# Fitting a nanobody to endoribonuclease YbeY

How can one binder satisfy a site where greasy side chains lie among histidines, lysines and exposed backbone? It must cover the nonpolar surface without stranding polar groups away from water. The target here is endoribonuclease YbeY from the Parcubacteria group, and the binder is a nanobody.

Target: MIGVNNFTRSKVNSVEMKRQILKILKILKITKYHYLDVVFVTPKKISELHKKYLDKSGPTTVISVESGKSFRVGNSSGLGEIYLCPAEIKKSGLPNEYFLIHAILHLVGFDHKTEKQASKMLAKEKEICANIGI

Starting nanobody: QVQLQESGGGLVQAGGSLRLSCAASGTLIGIYGTGWYRQAPGKERELVAGIDIFGRTTYADSVKSRFTISRDNAKNTVYLQMNSLKPEDTAVYYCAAIIYKDGFEYYWGQGTQVTVSS

A model of the two together, with the target as the first chain:
């Protein structure tokens, strides 16, 4: 189950985004049914989440929350939640889809704390971007 | 931590050109994009141009077709070629690296002044 909810004034094509998420999960070989919620939020809301989950002040572009730390009841078997802030993403000069791909990769276990991890994650990001045409 | 050093600012007449450089050193792990931002007195800092790890570029509408962002990976340097400069381009220009750690964070250079006289 893929949820896309927009609590901002920015335009979001939720049908296309769900389609893109399904393509990404297929590339990642996610074969079991999973819950994933993508929520577009304001700078104020993502700042609250930034402090809550990361103990940091101010807005950010994206926050991913693994299953078990979700605000949603009954999401115990899902991938988790992704919070995107369109206003902050616009300031970055990077496309929304990139932040979405990056967050999904983190939820499925990729990381970039070491050079080996970063290299693997970058390669997967490039593969996904090429396959979905961004 | 990544360290960013801007250079190439200065005084130029309207219609002129400048090339800004942003040299990156230190730890480069986790850099997902580099951008040029500017801040005029009394205004918010705004994105001018960005380039991501795949080489894709983004431009503010106000500078599109006049400014070009590029990257030299061998030198870990990002450039901003600014042509057809206008007085309204006057600002402090900052380079920023976009880094993913526990969220996307910005690491800023110290800035370089660009002044366009009429």
């Amino acid at each position: 189950m893929i949820g896309v909810n927009n609590f901002t004034r920015s335009k979001v094509n939720s049908v296309e985004m769900k389609r893109q998420i399904l393509k990404i999960l297929k590339i990642l070989k996610i074969t079991k049914y999973h819950y994933l919620d993508v929520v577009f939020v304001t700078p104020k809301k993502i700042s609250e989440l930034h402090k809550k989950y990361l103990d940091k002040s101010g807005p950010t572009t994206v926050i991913s929350v693994e299953s078990g730390k979700s605000f949603r009841v009954g999401n115990s078997s899902g991938l988790g939640e992704i919070y995107l802030c369109p206003a902050e993403i616009k300031k970055s000069g990077l496309p929304n889809e990139y932040f979405l791909i990056h967050a999904i990769l983190h939820l499925v276990g990729f990381d970039h704390k070491t050079e080996k991890q970063a290299s693997k994650m970058l390669a997967k990001e490039k593969e996904i971007c090429a396959n979905i045409g961004i | 931590q990544v360290q960013l050093q801007e250079s190439g600012g200065g005084l130029v007449q309207a219609g002129g050109s400048l090339r800004l450089s942003c040299a990156a050193s230190g730890t480069l792990i986790g850099i997902y994009g580099t951008g040029w931002y500017r801040q005029a007195p009394g205004k918010e800092r705004e994105l001018v141009a960005g380039i991501d790890i795949f080489g894709r570029t983004t431009y503010a509408d106000s500078v599109k077709s006049r400014f070009t962002i590029s990257r030299d990976n061998a030198k870990n340097t990002v450039y901003l070629q600014m042509n057809s400069l206008k007085p309204e381009d006057t600002a402090v220009y900052y380079c920023a690296a976009i880094i993913y750690k526990d969220g996307f964070e910005y690491y800023w250079g110290q800035g370089t002044q660009v002044t366009v006289s009429s």

All structures and binding changes come from computation, not laboratory measurement. Numbering is sequential along each chain, not an antibody scheme. Mutated residues are the nanobody's, and their contact partners are the target's. Each design is built on, and compared with, the best design so far.

## Design 1

Problem: In CDR3, Ile98 packs against Ser92 and Leu94, and Phe104 against Val62, Phe99 and His102. What does I98T + F104R do?

Solution: It is predicted to be strongly deleterious, and no reliable pose emerges. Both mutations put polar groups against largely nonpolar surface, a plausible cause.

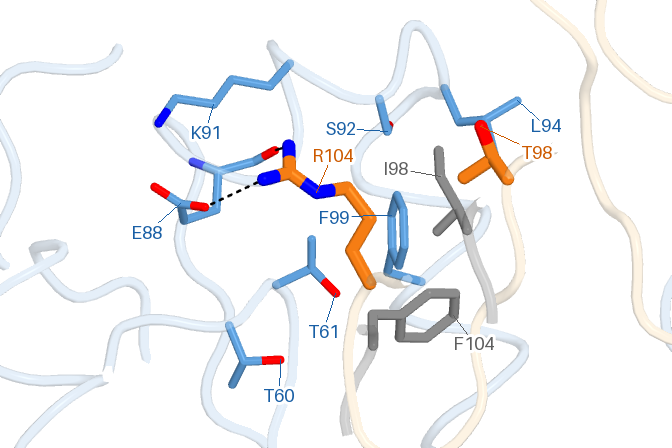
I98T + F104R near target Ser92, Leu94 and Phe99, with old side chains gray, new ones orange and target residues blue. Each close-up shows one of several predicted models, with close polar atoms joined by dashes; the text goes by what most predictions agree on, which may be fewer bonds.

## Design 2

Problem: Near Phe104 in CDR3, Tyr106 rests on Ser92 and hydrogen-bonds to its backbone. How does F104N + Y106Q fare?

Solution: The nanobody is predicted to bind much more weakly. Its placement is uncertain, but two amides probably cannot replace the packing of two aromatic rings.

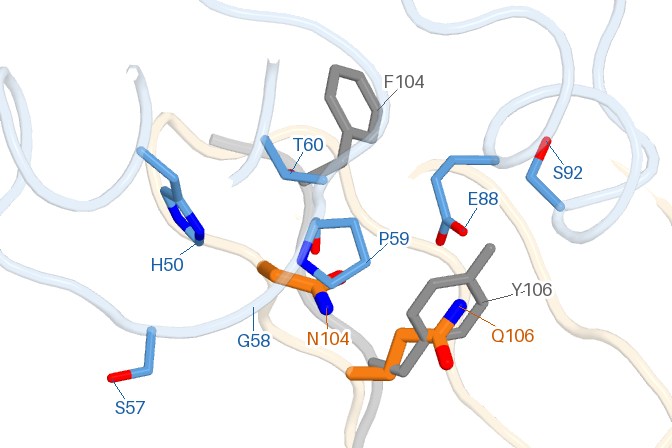
F104N + Y106Q laid onto the earlier design's pose, near target His50, Thr60 and Ser92.

## Design 3

Problem: Tyr32 in CDR1 lies against Tyr98, His102 and Glu125. What follows from Y32R?

Solution: The mutation is predicted to be neutral. Arginine keeps those partners, adding a hydrogen bond to Tyr98 and a salt bridge to Glu125. Nanobody Ile53 loses contact with Tyr98, however, which may offset the gain.

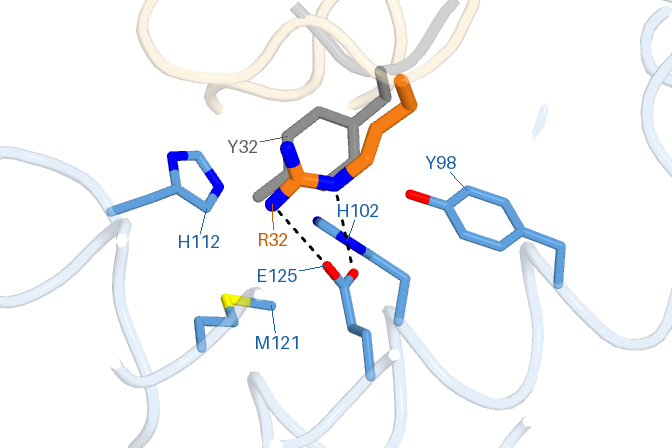
Y32R with target Tyr98, His102 and Glu125.

## Design 4

Problem: In CDR2, Asp52 touches Leu94, while Arg56 packs against Ile134 and hydrogen-bonds to its backbone. What about D52L + R56F?

Solution: Far weaker binding is predicted, with no dependable pose. Phenylalanine cannot donate arginine's hydrogen bond, which may matter, though either mutation could be responsible.

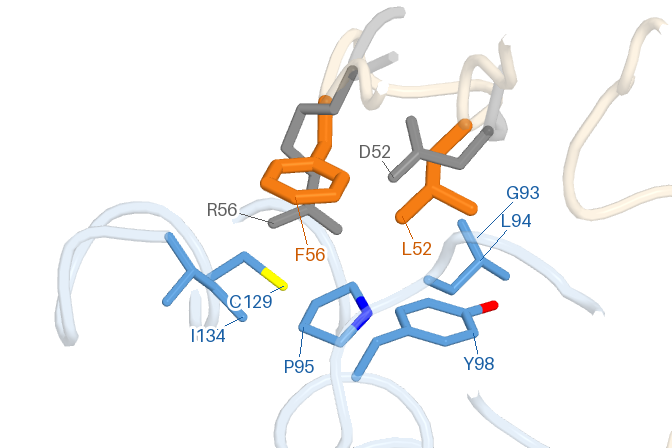
D52L + R56F near target Leu94 and Ile134.

## Design 5

Problem: Ile53 in CDR2 contacts Tyr98, and Gly103 in CDR3 has no steady partner. What is the effect of I53A + G103H?

Solution: The pair is predicted to be deleterious. Without a trustworthy pose the cause is unclear, although alanine offers less packing surface.

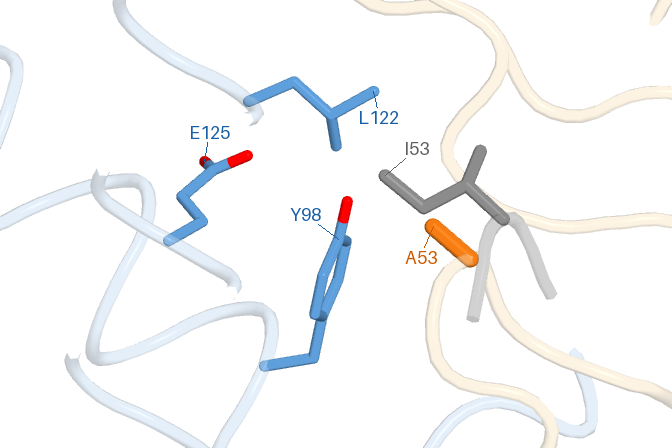
I53A near target Tyr98, Leu122 and Glu125.

## Design 6

Problem: Ile29 in CDR1 touches Glu115, and Ile53 touches Tyr98. How does I29N + I53L compare?

Solution: Predicted binding is about the same. Asn29 hydrogen-bonds to Glu115, while Leu53 only grazes Tyr98 and Leu122. Nanobody Asp52 gains a hydrogen bond to Tyr98, so new polar contacts may balance looser packing.

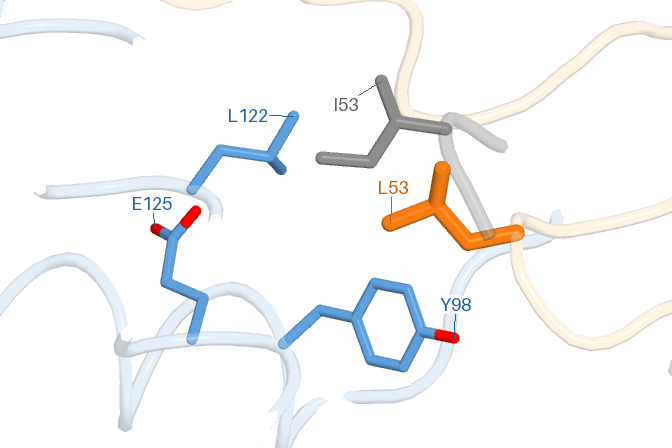
I53L with target Tyr98 and Leu122.

## Design 7

Problem: Tyr32 contacts Tyr98, His102 and Glu125, while Thr58 in CDR2 touches Gly93 and hydrogen-bonds to its backbone. What does Y32W + T58Q do?

Solution: The combination is predicted to be neutral. Trp32 leaves His102 but hydrogen-bonds to Glu125, and Gln58 touches Gly93 without bonding. One hydrogen bond apparently trades for another.

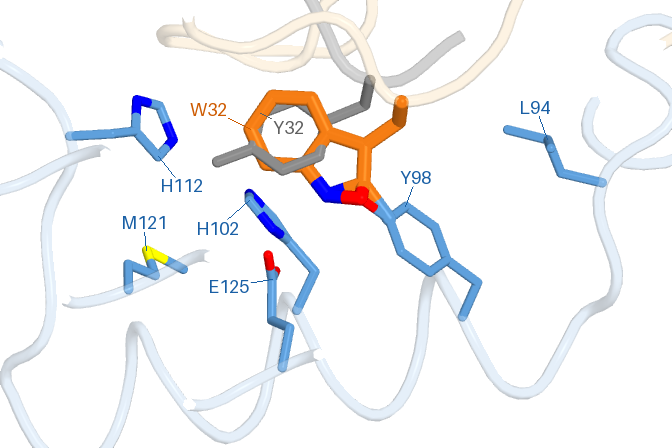
Y32W with target Tyr98, His102 and Glu125.

## Design 8

Problem: Tyr32 shares Tyr98 with Phe54 in CDR2, which also contacts Lys126 and Cys129. What happens with Y32P + F54R?

Solution: The pair is predicted to be beneficial and becomes the best design so far. Pro32 touches only Tyr98. Arg54 packs against Cys129, Ala130 and Ile134 and hydrogen-bonds to the Ile134 backbone. That bond may help, or proline may stiffen CDR1; their contributions cannot be separated.

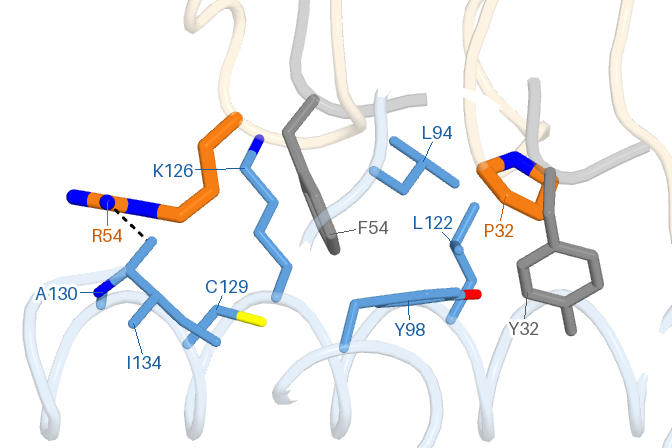
Y32P + F54R with target Tyr98, Cys129, Ala130 and Ile134.

## Design 9

Problem: Ile98 sits against Ser92 and Leu94. What does its isomer do in I98L?

Solution: The nanobody is predicted to bind more tightly, and the mutation is kept. Leu98 packs against Phe99 instead. Branching farther from the backbone probably helps it reach that ring.

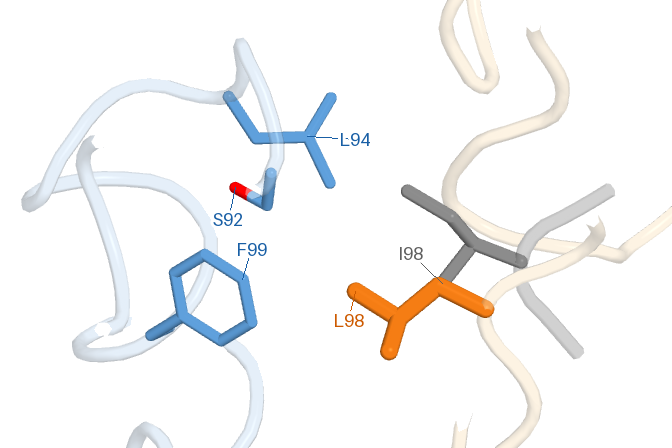
I98L with target Ser92, Leu94 and Phe99.

## Design 10

Problem: Ile53 now contacts Leu122, Glu125 and Lys126, and Gly103 brushes Lys56. How does I53F + G103D fare?

Solution: Tighter binding is predicted, so both mutations carry forward. Phe53 adds Tyr98 to its partners. Asp103 hydrogen-bonds to His50, touches Leu54 and forms a salt bridge with Lys56. Broader packing and complementary charge could each contribute.

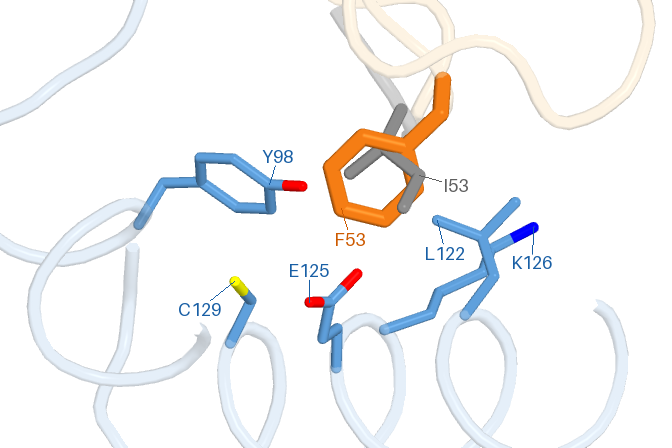
I53F with target Tyr98, Leu122, Glu125 and Lys126.

## Design 11

Problem: Pro32 touches Tyr98, and Tyr106 now hydrogen-bonds to the backbones of Lys91 and Ser92. What follows from P32L + Y106W?

Solution: A large loss of affinity is predicted. Leu32 still touches Tyr98, but Trp106 packs without either hydrogen bond, and nanobody Asp102 loses its salt bridge to Lys56. These polar losses are a likely cause.

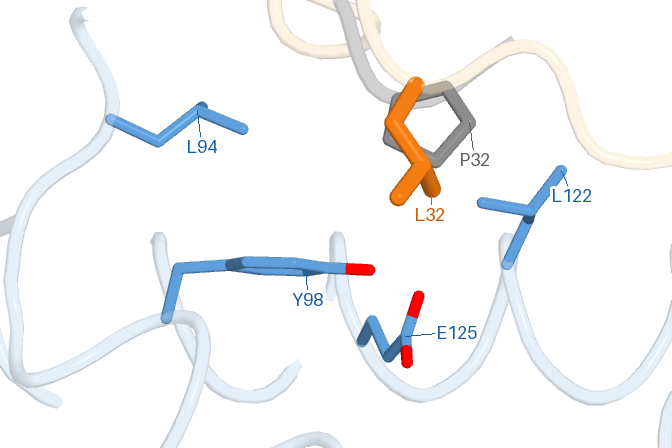
P32L with target Leu94 and Tyr98.

## Design 12

Problem: Tyr100 in CDR3 packs against His102, His106 and His112, hydrogen-bonding to His106. What does Y100L do?

Solution: It is predicted to be neutral and is not kept. Leu100 contacts Val62, Tyr98, Phe99 and His102. Nonpolar packing seems to compensate for losing the hydrogen bond and nanobody Asp102's salt bridge.

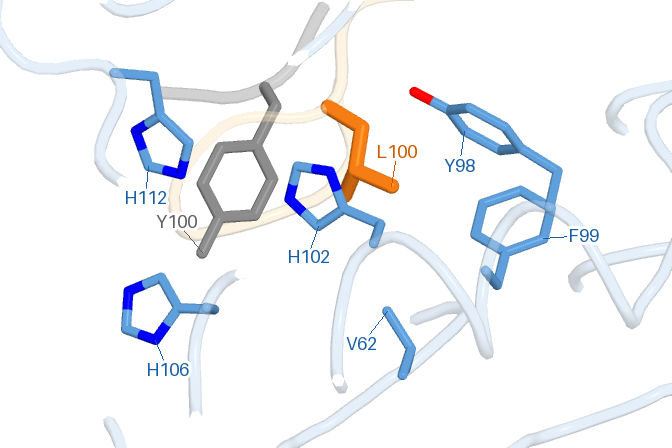
Y100L with target Val62, Phe99, His102 and His106.

## Design 13

Problem: Thr58 bonds to the Gly93 backbone, and Tyr100 lies among the histidines. What about T58N + Y100L?

Solution: Predicted binding is essentially unchanged. Leu100 again turns to Tyr98, Phe99 and His102, while Asn58 merely touches Gly93. As in Design 7, threonine's hydrogen bond appears dispensable.

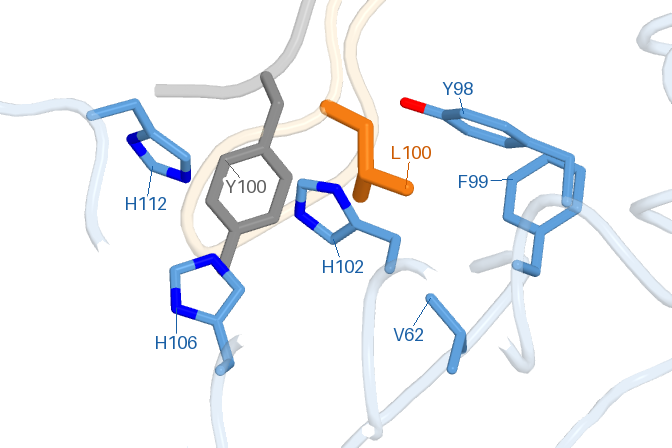
Y100L with target Tyr98, Phe99 and His102.

## Design 14

Problem: Tyr106 bonds to the Lys91 and Ser92 backbones. What does Y106W do alone?

Solution: It is predicted to be deleterious. Trp106 only packs against Ser92, suggesting that the tyrosine hydroxyl matters. The drop is smaller than in Design 11, so P32L probably added a penalty there.

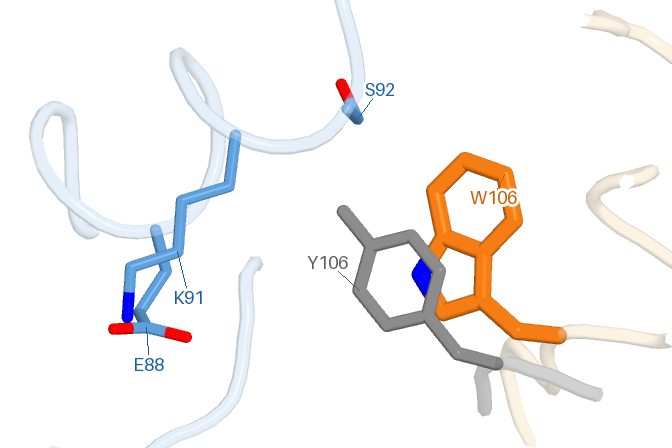
Y106W with target Lys91 and Ser92.

## Design 15

Problem: Thr58 bonds to Gly93, and Asp103 engages His50, Leu54 and Lys56. How does T58I + D103Y compare?

Solution: This design is predicted to bind far more weakly. Both new residues touch the old partners but make no polar bonds, and nanobody Asp102 also loses Lys56. Since other replacements at 58 are tolerated, the missing charge at 103 is the likelier cause.

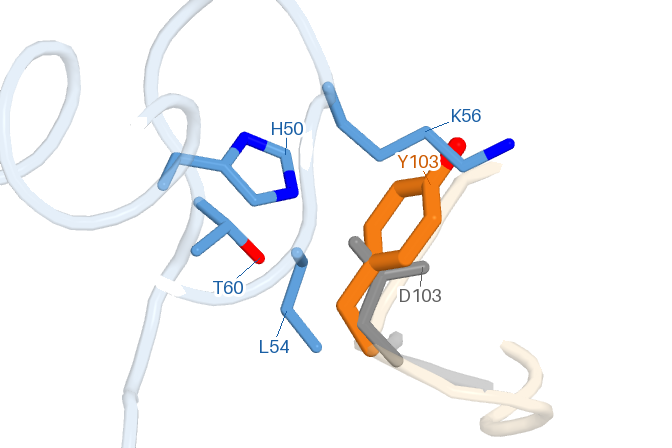
D103Y with target His50, Leu54 and Lys56.

## Design 16

Problem: Lys101 in CDR3 skims His112, and Tyr106 bonds to the backbone at Lys91 and Ser92. What does K101R + Y106W do?

Solution: Weaker binding is predicted, as with Y106W alone. Arg101 hardly reaches His112, and Trp106 again lacks the hydrogen bonds, which probably explains the loss.

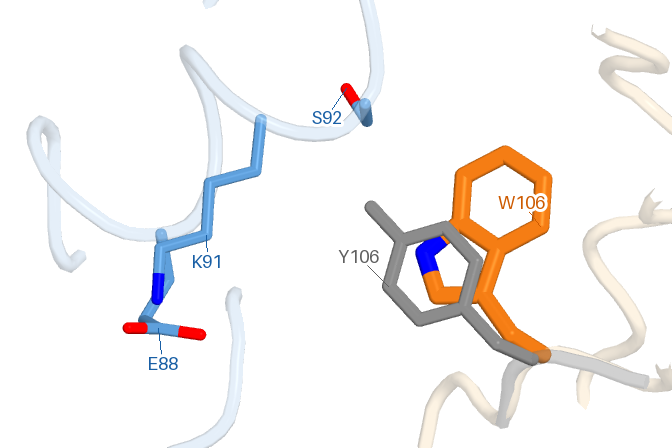
Y106W with target Glu88, Lys91 and Ser92.

## What the target wants

Design 10 is the best overall, carrying Y32P + I53F + F54R + I98L + G103D. It is predicted to bind far more tightly than the starting nanobody, with moderate confidence in the modelled interface.

Final nanobody: QVQLQESGGGLVQAGGSLRLSCAASGTLIGIPGTGWYRQAPGKERELVAGIDFRGRTTYADSVKSRFTISRDNAKNTVYLQMNSLKPEDTAVYYCAALIYKDDFEYYWGQGTQVTVSS

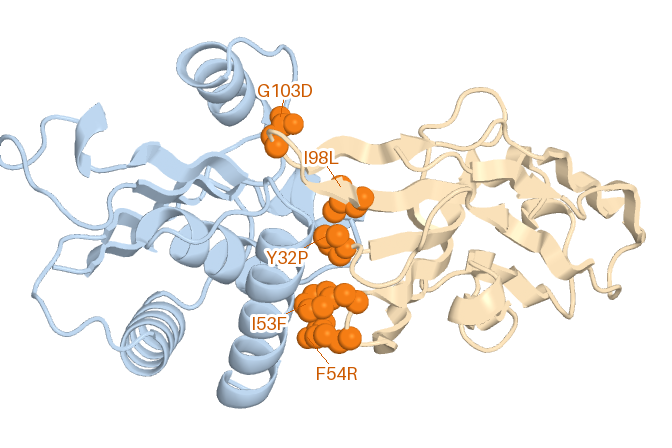
The final complex, with the target pale blue, the nanobody pale orange and mutated side chains as orange spheres.

The predictions favor a nonpolar core: nanobody Leu98 and Phe104 against target Phe99, and nanobody Phe53 and Pro32 against target Tyr98. Nanobody position 100 accepts tyrosine or leucine, and position 58 tolerates asparagine or glutamine.

Around that core, they favor specific polar partners. Acidic nanobody residues at 102, 103 and 105 meet target Lys56. Nanobody Tyr37 and Tyr106 bond to the target backbone at Lys91 and Ser92, and nanobody Arg54 does so at target Ile134.

The clearest thing to avoid is tryptophan at nanobody position 106. Paired mutations also argue, less directly, against polar residues at 104, alanine at 53, bulky rings at 103, leucine replacing Pro32, and making both 52 and 56 hydrophobic.